The target is UPF0235 protein HND53_08985 from Pseudomonadota.

Target sequence: MSFYDWQDKNLLLKLHVQPRAKENSIVGIYNDNLKLKIKSPPVENKANKEIASYLAKEFSVTKSNVELISGQLNRDKKFLVKGVNVLPEWFKDLTE

Starting antibody Fv, numbered sequentially along each chain: VH: QVQLVQSGAELKKPGSSVKVSCKASGYDFTGYSMNWVKQAPGQGLEWIGRIYAKLGSIHYNQDFKDKATLTVDKSTNTAYMELSSLRSEDTAVYYCARGGGYGLDDWGQGTLVTVSS VL: DIQMTQSPSTLSASVGDRVTITCKASENIYSFLSWYQQKPGKAPKLLIYGASTLQTGVPSRFSGSGSGTDFTLTISSLQPDDFATYYCGQDFGTPLTFGQGTKVEVK

Predicted complex (target, then binder):
């Protein structure tokens, strides 16, 4: 139902990933997932690393605090962001 | 350097409307929300709403949804708040304030709106 | 709506005193709590965000602590510039809500 779930200070995100975009960006919600455009070509290891780096910047956490939970080879992925103390404006906007 | 400059004080009659402006400079205007806060004389702070230009979304405090209308002009980096059907209870200082995930980190100087018969 | 309750409403103190202001949320807001300082005739100024992170340019005598529902602002040694009204504010839920304020005044 929702693209996110809180686990204490950890935030689970359900993503729908569109690769080969011109820039990394949050574009909204698609089928109850957070739609994310990613510059990376094919979604395998390179895309997953780029997604983790993007989320780390957005939530102001270290990259080691961003963890792929599921969907390594799938467009629909789950990531856990650990130790969240800052919410990006797009997150607050989409969760109201 | 971030700067939010609001329009000047307004003296209004009951039943009229007012539009307060907030011109932003020194940052990427669409990357942050613009929030509006009311402070009645001798009172605390009350959040009115915010507008987030990047996604084109507006969120209102339920208490103000029939009172305030928030807009932006991206070409001038200016946010606006219009208050309608003014009453004496609307007399207050109104602030614009930037939101970027780190609280309301920059504030305009405030605009006094006085409603008197 | 998430209600924020500050205590005390007014606090009399002298320069050099350790000042503690508390803020309680009506429900879990994790660490999404900010502290603001306001002087008469001026806009509020952000002091602390994320419960404990000092905003750039804020003196180190200010500190914040807490998580969940109970939060504290501490001024380790009150200075003349610190007589003001302080507000907590939460940015976890919508609407954003503020405590009623704590006026710190000269004893």
């Amino acid at each position: 139902m929702s693209f996110y779930d809180w686990q204490d200070k950890n935030l689970l995100l359900k993503l729908h990933v569109q690769p080969r975009a011109k820039e990394n960006s949050i574009v909204g919600i698609y089928n109850d997932n957070l739609k994310l455009k990613i510059k990376s070509p094919p979604v395998e290891n390179k895309a997953n690393k780029e997604i983790a780096s993007y989320l780390a910047k957005e939530f102001s956490v270290t990259k080691s605090n961003v963890e792929l939970i599921s969907g390594q080879l799938n467009r629909d992925k789950k990531f856990l962001v650990k130790g969240v103390n800052v919410l990006p404006e797009w997150f607050k906007d989409l969760t109201e | 350097q971030v700067q939010l400059v609001q329009s000047g004080a307004e003296l209004k009659k009951p039943g009229s409307s007012v539009k307060v402006s907030c011109k932003a400079s020194g940052y990427d205007f669409t990357g942050y929300s613009m929030n509006w806060v009311k402070q009645a004389p001798g009172q605390g702070l009350e959040w009115i709403g915010r507008i987030y230009a990047k996604l084109g979304s507006i969120h209102y405090n339920q208490d103000f949804k029939d009172k305030a209308t928030l807009t932006v002009d991206k070409s001038t980096n200016t946010a606006y708040m219009e208050l309608s059907s003014l009453r004496s209870e609307d007399t207050a200082v109104y602030y614009c304030a930037r939101g970027g995930g780190y609280g309301l980190d920059d504030w305009g100087q405030g605009t006094l709106v006085t409603v008197s018969s | 709506d998430i209600q924020m309750t500050q205590s005390p409403s007014t606090l009399s103190a002298s320069v050099g005193d350790r000042v503690t202001i508390t803020c309680k949320a009506s429900e879990n807001i994790y660490s999404f709590l900010s502290w603001y300082q306001q002087k008469p005739g001026k806009a509020p100024k952000l002091l602390i965000y994320g419960a404990s992170t000092l905003q750039t340019g804020v003196p180190s005598r200010f500190s914040g602590s807490g998580s969940g529902t109970d939060f504290t602002l501490t001024i380790s040694s009150l200075q003349p510039d610190d007589f003001a009204t302080y507000y907590c504010g939460q940015d976890f839920g919508t609407p954003l809500t503020f405590g009623q304020g704590t006026k710190v005044e000269v004893k």

Nothing here rests on a binding measurement; every structure and effect is a prediction.

The first design, heavy-chain Y52R + light-chain S31G, is computed to be unfavorable relative to the start. Heavy-chain Tyr52 in CDR-H2 lies against the target's helical Glu89, Trp90 and Asp93, while light-chain Ser31 in CDR-L1 hydrogen-bonds to target Lys9. The variant has no reliable modelled placement. Arginine might seem suited to the acidic neighbors, but it lacks the ring that rests on the helix. Either change could be responsible.

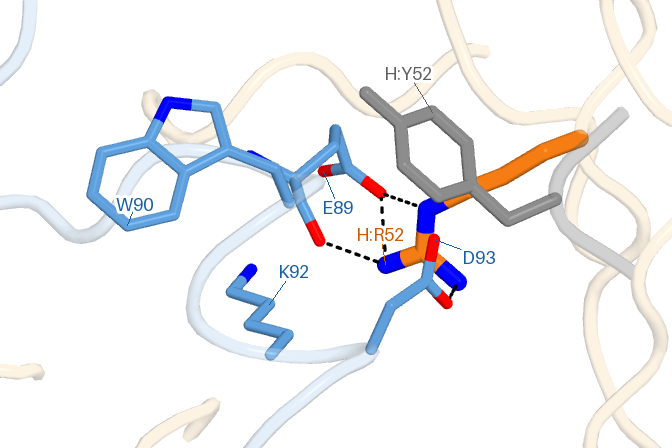
Heavy-chain Y52R near target Glu89, Trp90, Lys92 and Asp93, with the old side chain gray, the new one orange and target residues blue. Here and below, any dashes link polar atoms that lie close in one sampled model; the text goes by what most predictions agree on, which may be fewer bonds.

Heavy-chain G100A, in CDR-H3, is computed to be neutral. The glycine's backbone hydrogen bond to target Glu89 fades to a glancing contact, and heavy-chain Tyr102 loses its bond to target Ser60. A new backbone-to-backbone bond between heavy-chain Gly101 and target Leu87 may compensate.

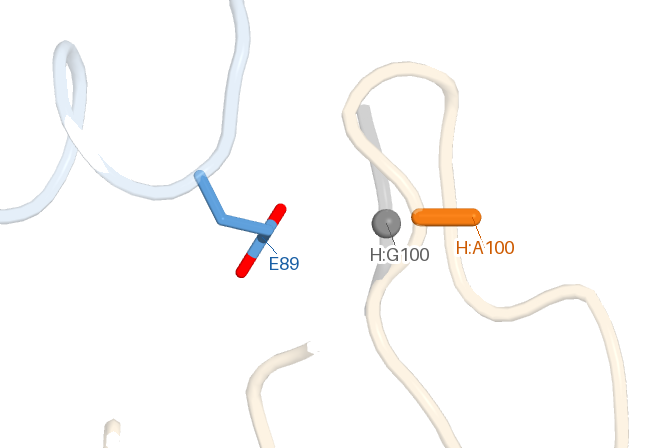
Heavy-chain G100A beside target Glu89.

The pair heavy-chain Y52W + Y102F is computed to be unfavorable, and its position on the target is uncertain. Tryptophan puts a larger ring against the target helix, while phenylalanine removes the hydroxyl through which Tyr102 probably bonds to target Ser60 as it rests on Val86. Keeping both positions aromatic is not enough.

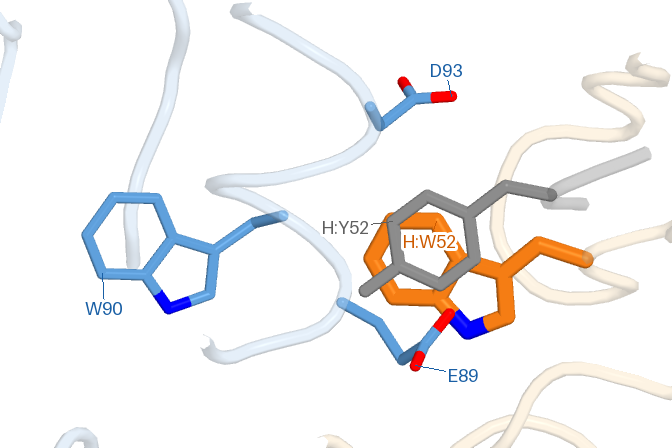
Heavy-chain Y52W with target Glu89, Trp90 and Asp93.

Light-chain F32I is computed to be favorable and becomes the best design so far. In CDR-L1, the phenylalanine touches target Trp6 and the stretch from Val84 to Leu87. Isoleucine keeps only Asn85, Val86 and Leu87, but light-chain Ser31 now settles against target Asn85. The smaller branched side chain probably lets the two loops fit together more closely.

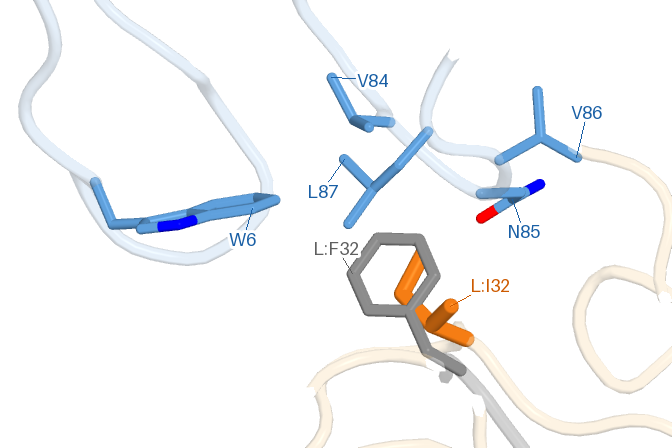
Light-chain F32I with target Trp6 and Val84 through Leu87.

With heavy-chain H59N, the design is computed to be unfavorable. His59 in CDR-H2 hydrogen-bonds to target Asp93 and leans on Glu96, whereas asparagine only grazes Asp93. It can donate hydrogen bonds too, but apparently lacks the ring's reach along this acidic patch.

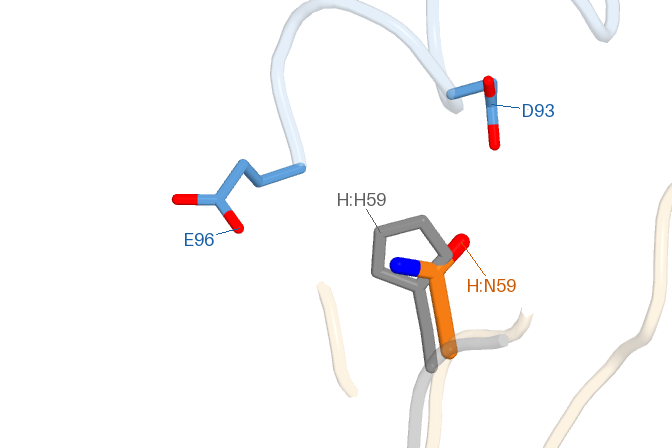
Heavy-chain H59N near target Asp93 and Glu96.

Heavy-chain R50S + G99L is computed to be strongly unfavorable. In the best design so far, Arg50 in CDR-H2 only skims target Glu89, Lys92 and Glu96, and Gly99 in CDR-H3 only skims Glu89. The variant yields no dependable complex. Losing a positive charge near acidic residues could matter, as could adding bulk in place of glycine.

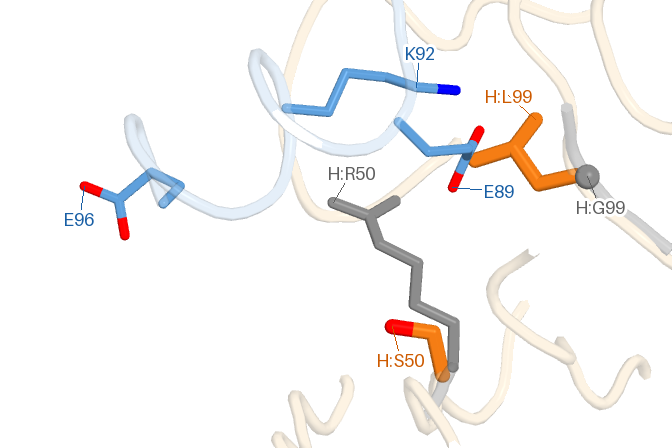
Heavy-chain R50S + G99L laid onto the earlier design's pose, with target Glu89, Lys92 and Glu96.

Combining heavy-chain S33I + S57M with light-chain D91S is computed to be strongly unfavorable, leaving no trustworthy binding geometry. Ser33 in CDR-H1 hydrogen-bonds to target Glu89, Ser57 in CDR-H2 does the same with Asp93, and Asp91 in CDR-L3 forms a salt bridge with Lys92. These charged target residues likely need their polar partners, and easing the repulsion between light-chain Asp91 and target Glu89 does not make up the loss.

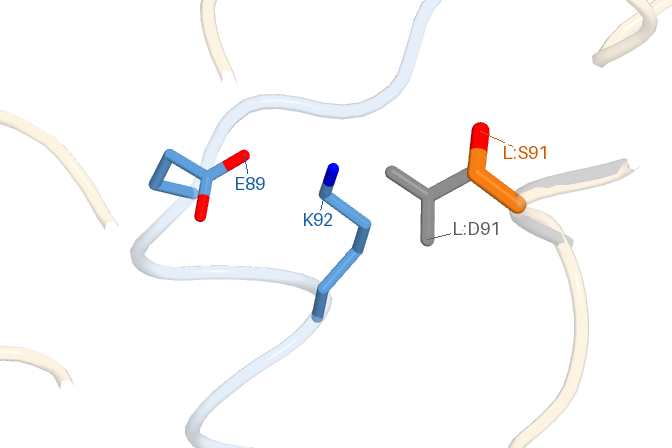
Light-chain D91S laid onto the earlier design's pose, with target Glu89 and Lys92.

On its own, heavy-chain G99Y is computed to be unfavorable. Tyrosine does make new contacts, resting on target Glu89 and Lys92 and hydrogen-bonding to the Leu87 backbone. However, heavy-chain Gly101 loses its backbone bond to Glu89, and light-chain Asp91 gives up its packing on Lys92 while gaining a backbone bond to it. Bulk here seems to disturb the neighbors, which would also fit the leucine design.

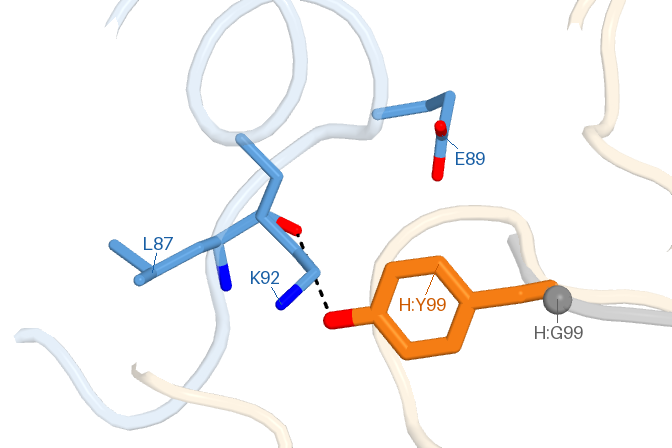
Heavy-chain G99Y among target Leu87, Glu89 and Lys92.

Heavy-chain G100S + G101K is computed to be strongly favorable and is carried forward. The glycines contact only target Glu89, chiefly through a Gly101 backbone bond. Now the Ser100 backbone bonds to target Lys92, while Lys101 lies across Val86 and hydrogen-bonds to Ser60 and the backbone of Lys57 and Glu58, taking over from heavy-chain Tyr102. Exposed carbonyls at a helix end suit a lysine's positive tip, and its hydrocarbon stem suits valine. That may explain the gain, though neither change is tested alone.

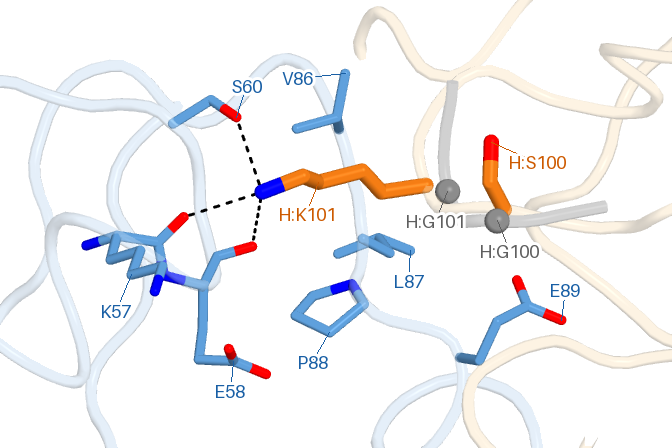
Heavy-chain G100S + G101K with target Lys57, Glu58, Ser60 and Val86 through Glu89.

Light-chain G93K is computed to be neutral. Neither residue at this CDR-L3 position holds a lasting contact with the target, so the added charge has no partner there. Elsewhere, heavy-chain Arg50 comes near the similarly charged target Lys92.

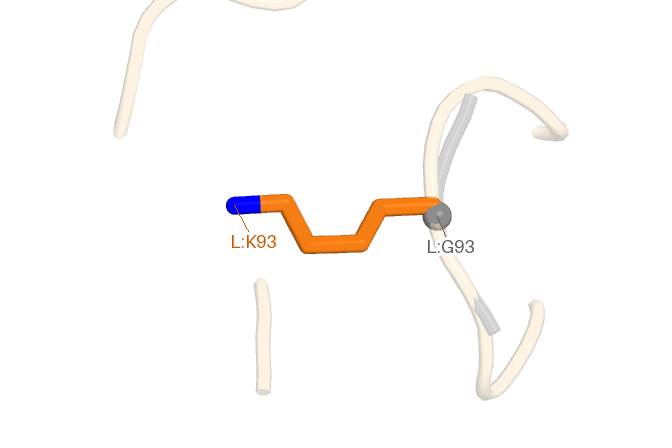
Light-chain G93K, with no target residue close enough to draw.

For light-chain T53S, the computed effect is also neutral. Both threonine and serine at this CDR-L2 position stay clear of the target, so the missing methyl group costs no contact.

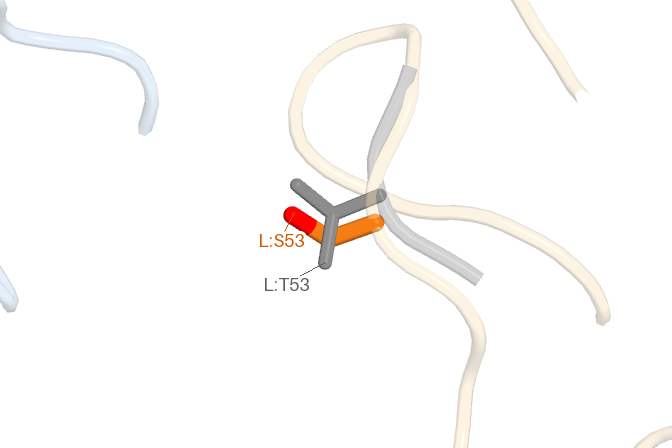
Light-chain T53S, with no target residue within drawing range.

The nearby change light-chain G50H is computed to be strongly unfavorable. Glycine just brushes target Asn85 and Val86, and histidine presses against both. Despite some new contacts elsewhere, light-chain Ser31 loses its hydrogen bond to Asn85 and light-chain Tyr49 comes off Val86. The glycine probably leaves room that this target loop needs.

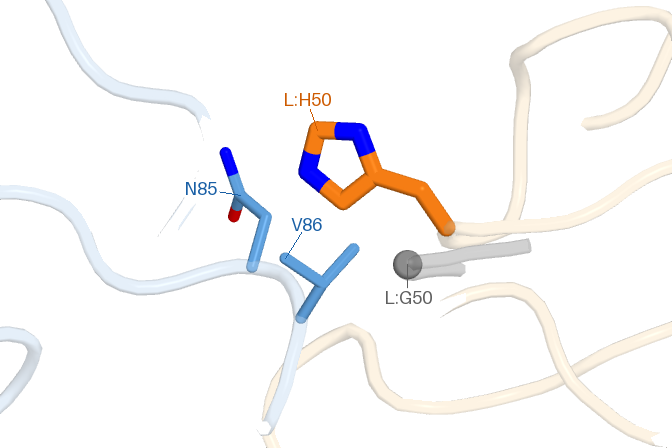
Light-chain G50H against target Asn85 and Val86.

Light-chain T94I, in CDR-L3, is computed to be neutral. Isoleucine rests on target Glu96 just as threonine does, suggesting that the hydroxyl contributes little in the best design so far.

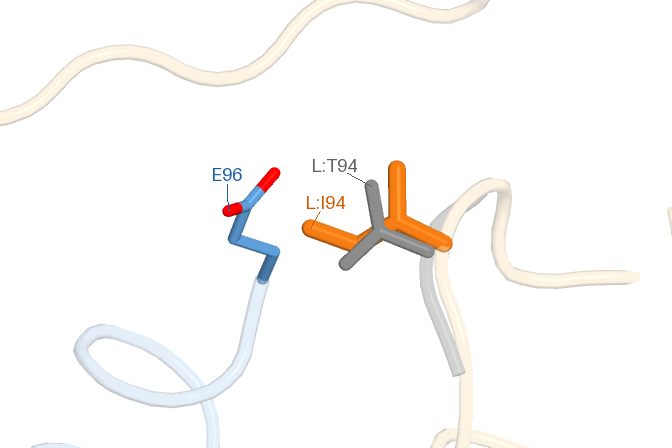
Light-chain T94I beside target Glu96.

Together, heavy-chain Y52N + light-chain G50V are computed to be strongly unfavorable. Asn52 hardly reaches target Glu89 and Asp93 and leaves Trp90 altogether, while heavy-chain Leu55 slips off target Leu94. Val50 meets target Asn85, and light-chain Ser31 loses its hold on that residue. Lost aromatic packing and a crowded loop are both plausible causes.

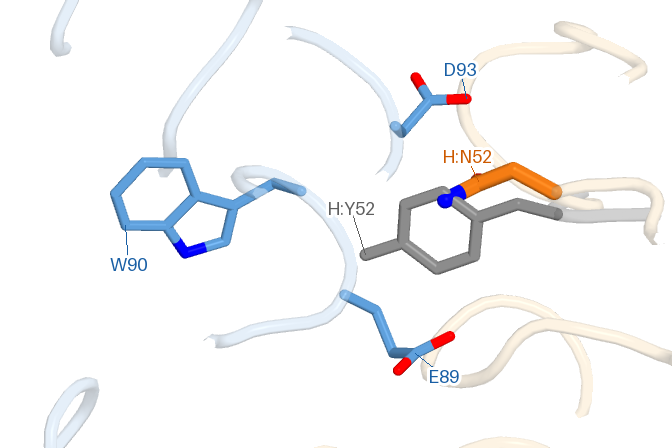
Heavy-chain Y52N with target Glu89, Trp90 and Asp93.

Heavy-chain S33N + K101V is computed to be strongly unfavorable, with no settled placement on the target. Asparagine is polar but larger than the serine that bonds to target Glu89. Valine could in principle still touch target Val86, but its side chain cannot replace the lysine's bonds to Lys57, Glu58 and Ser60.

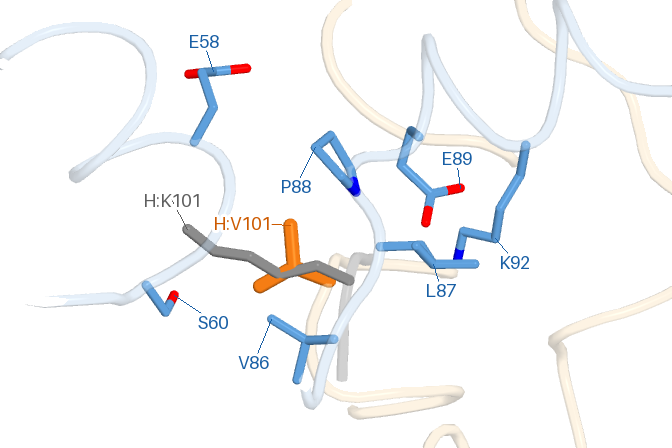
Heavy-chain K101V with target Glu58, Ser60, Val86 through Glu89, and Lys92.

The design with heavy-chain Y32H + K54P and light-chain T94K is computed to be favorable and becomes the best design so far. Where Thr94 rests on target Glu96, Lys94 hydrogen-bonds to the backbone of target Lys92 and Thr95, again placing a positive tip at a helix end. Heavy-chain Tyr32 and Lys54 have no steady target contacts; His32 only grazes Glu89, and Pro54 stays clear. They may still help by shaping their loops, since heavy-chain Ser33 gains a backbone bond to target Glu89 and Tyr52 bonds to the Trp90 backbone. No single change can be credited.

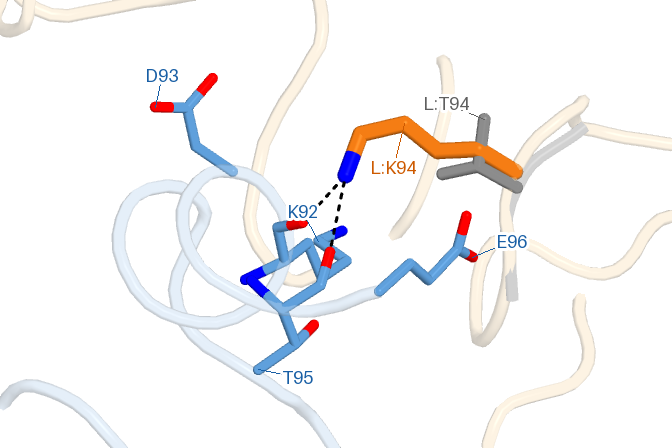
Light-chain T94K with target Lys92, Asp93, Thr95 and Glu96.

Heavy-chain L55W + light-chain G50L is computed to be strongly unfavorable. Leu55 in CDR-H2 nestles among target Val27, Trp90, Asp93 and Leu94. Tryptophan trades Trp90 for Gly28, and heavy-chain Tyr52 loses its bond to Trp90. Leu50 meets target Asn85 and Val86, and the light-chain Ser31 bond to Asn85 disappears, as with histidine and valine. That recurring loss suggests crowding at position 50 and leaves the tryptophan's own effect unclear.

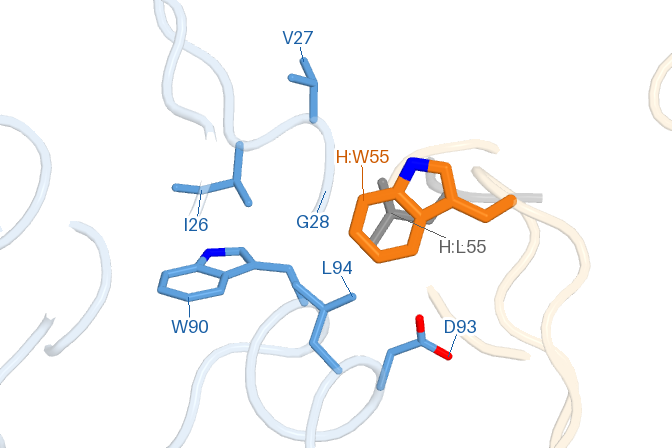
Heavy-chain L55W with target Ile26, Val27, Gly28, Trp90, Asp93 and Leu94.

Light-chain Y30H + Y49F is computed to be neutral. His30 in CDR-L1 keeps the tyrosine's contact with target Trp6 and adds a hydrogen bond to the Asp8 backbone, while framework Phe49 still rests on target Val86. A ring appears sufficient at both positions.

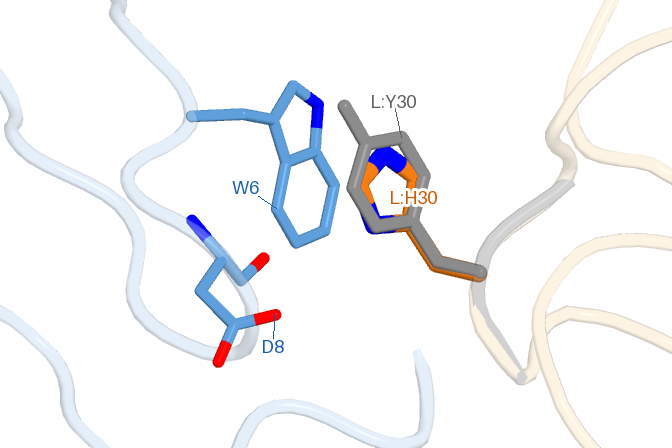
Light-chain Y30H with target Trp6 and Asp8.

The best design overall carries heavy-chain Y32H + K54P + G100S + G101K and light-chain F32I + T94K. It is computed to be strongly favorable relative to the start, with a confidently modelled interface.

Final sequence: VH: QVQLVQSGAELKKPGSSVKVSCKASGYDFTGHSMNWVKQAPGQGLEWIGRIYAPLGSIHYNQDFKDKATLTVDKSTNTAYMELSSLRSEDTAVYYCARGSKYGLDDWGQGTLVTVSS VL: DIQMTQSPSTLSASVGDRVTITCKASENIYSILSWYQQKPGKAPKLLIYGASTLQTGVPSRFSGSGSGTDFTLTISSLQPDDFATYYCGQDFGKPLTFGQGTKVEVK

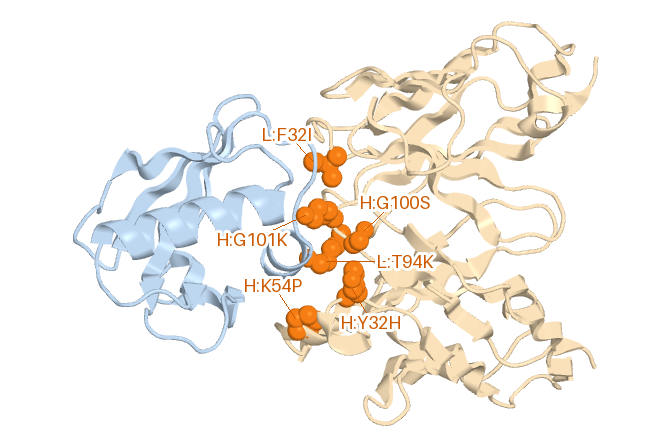
The final complex, with the target pale blue, the binder pale orange and side chains that differ from the start as orange spheres.

The predictions favor a binder that grips the target from Asn85 to Thr95. Along the target helix, they favor small hydroxyl side chains at heavy-chain 33 and 57 for Glu89 and Asp93, histidine at heavy-chain 59 for Asp93, and aspartate at light-chain 91 for Lys92. Heavy-chain Tyr52 and Leu55 cover the surface around target Trp90. Lysines at heavy-chain 101 and light-chain 94 reach backbone groups at helix ends, with heavy-chain Ser100 bonding to target Lys92. Apart from the histidine, these preferences rest on combined changes and modelled contacts.

At the target's Asn85 to Leu87 loop, the predictions favor a compact hydrophobic residue at light-chain 32, serine at 31, a ring at 49 and glycine at 50, while rings at light-chain 30 and 92 meet target Trp6. They disfavor bulk at light-chain 50 or heavy-chain 99, even when it adds contacts, and wholesale removal of the helix's polar partners. The changes tried at light-chain 53 and 93, which stay off the target, offer no computed gain.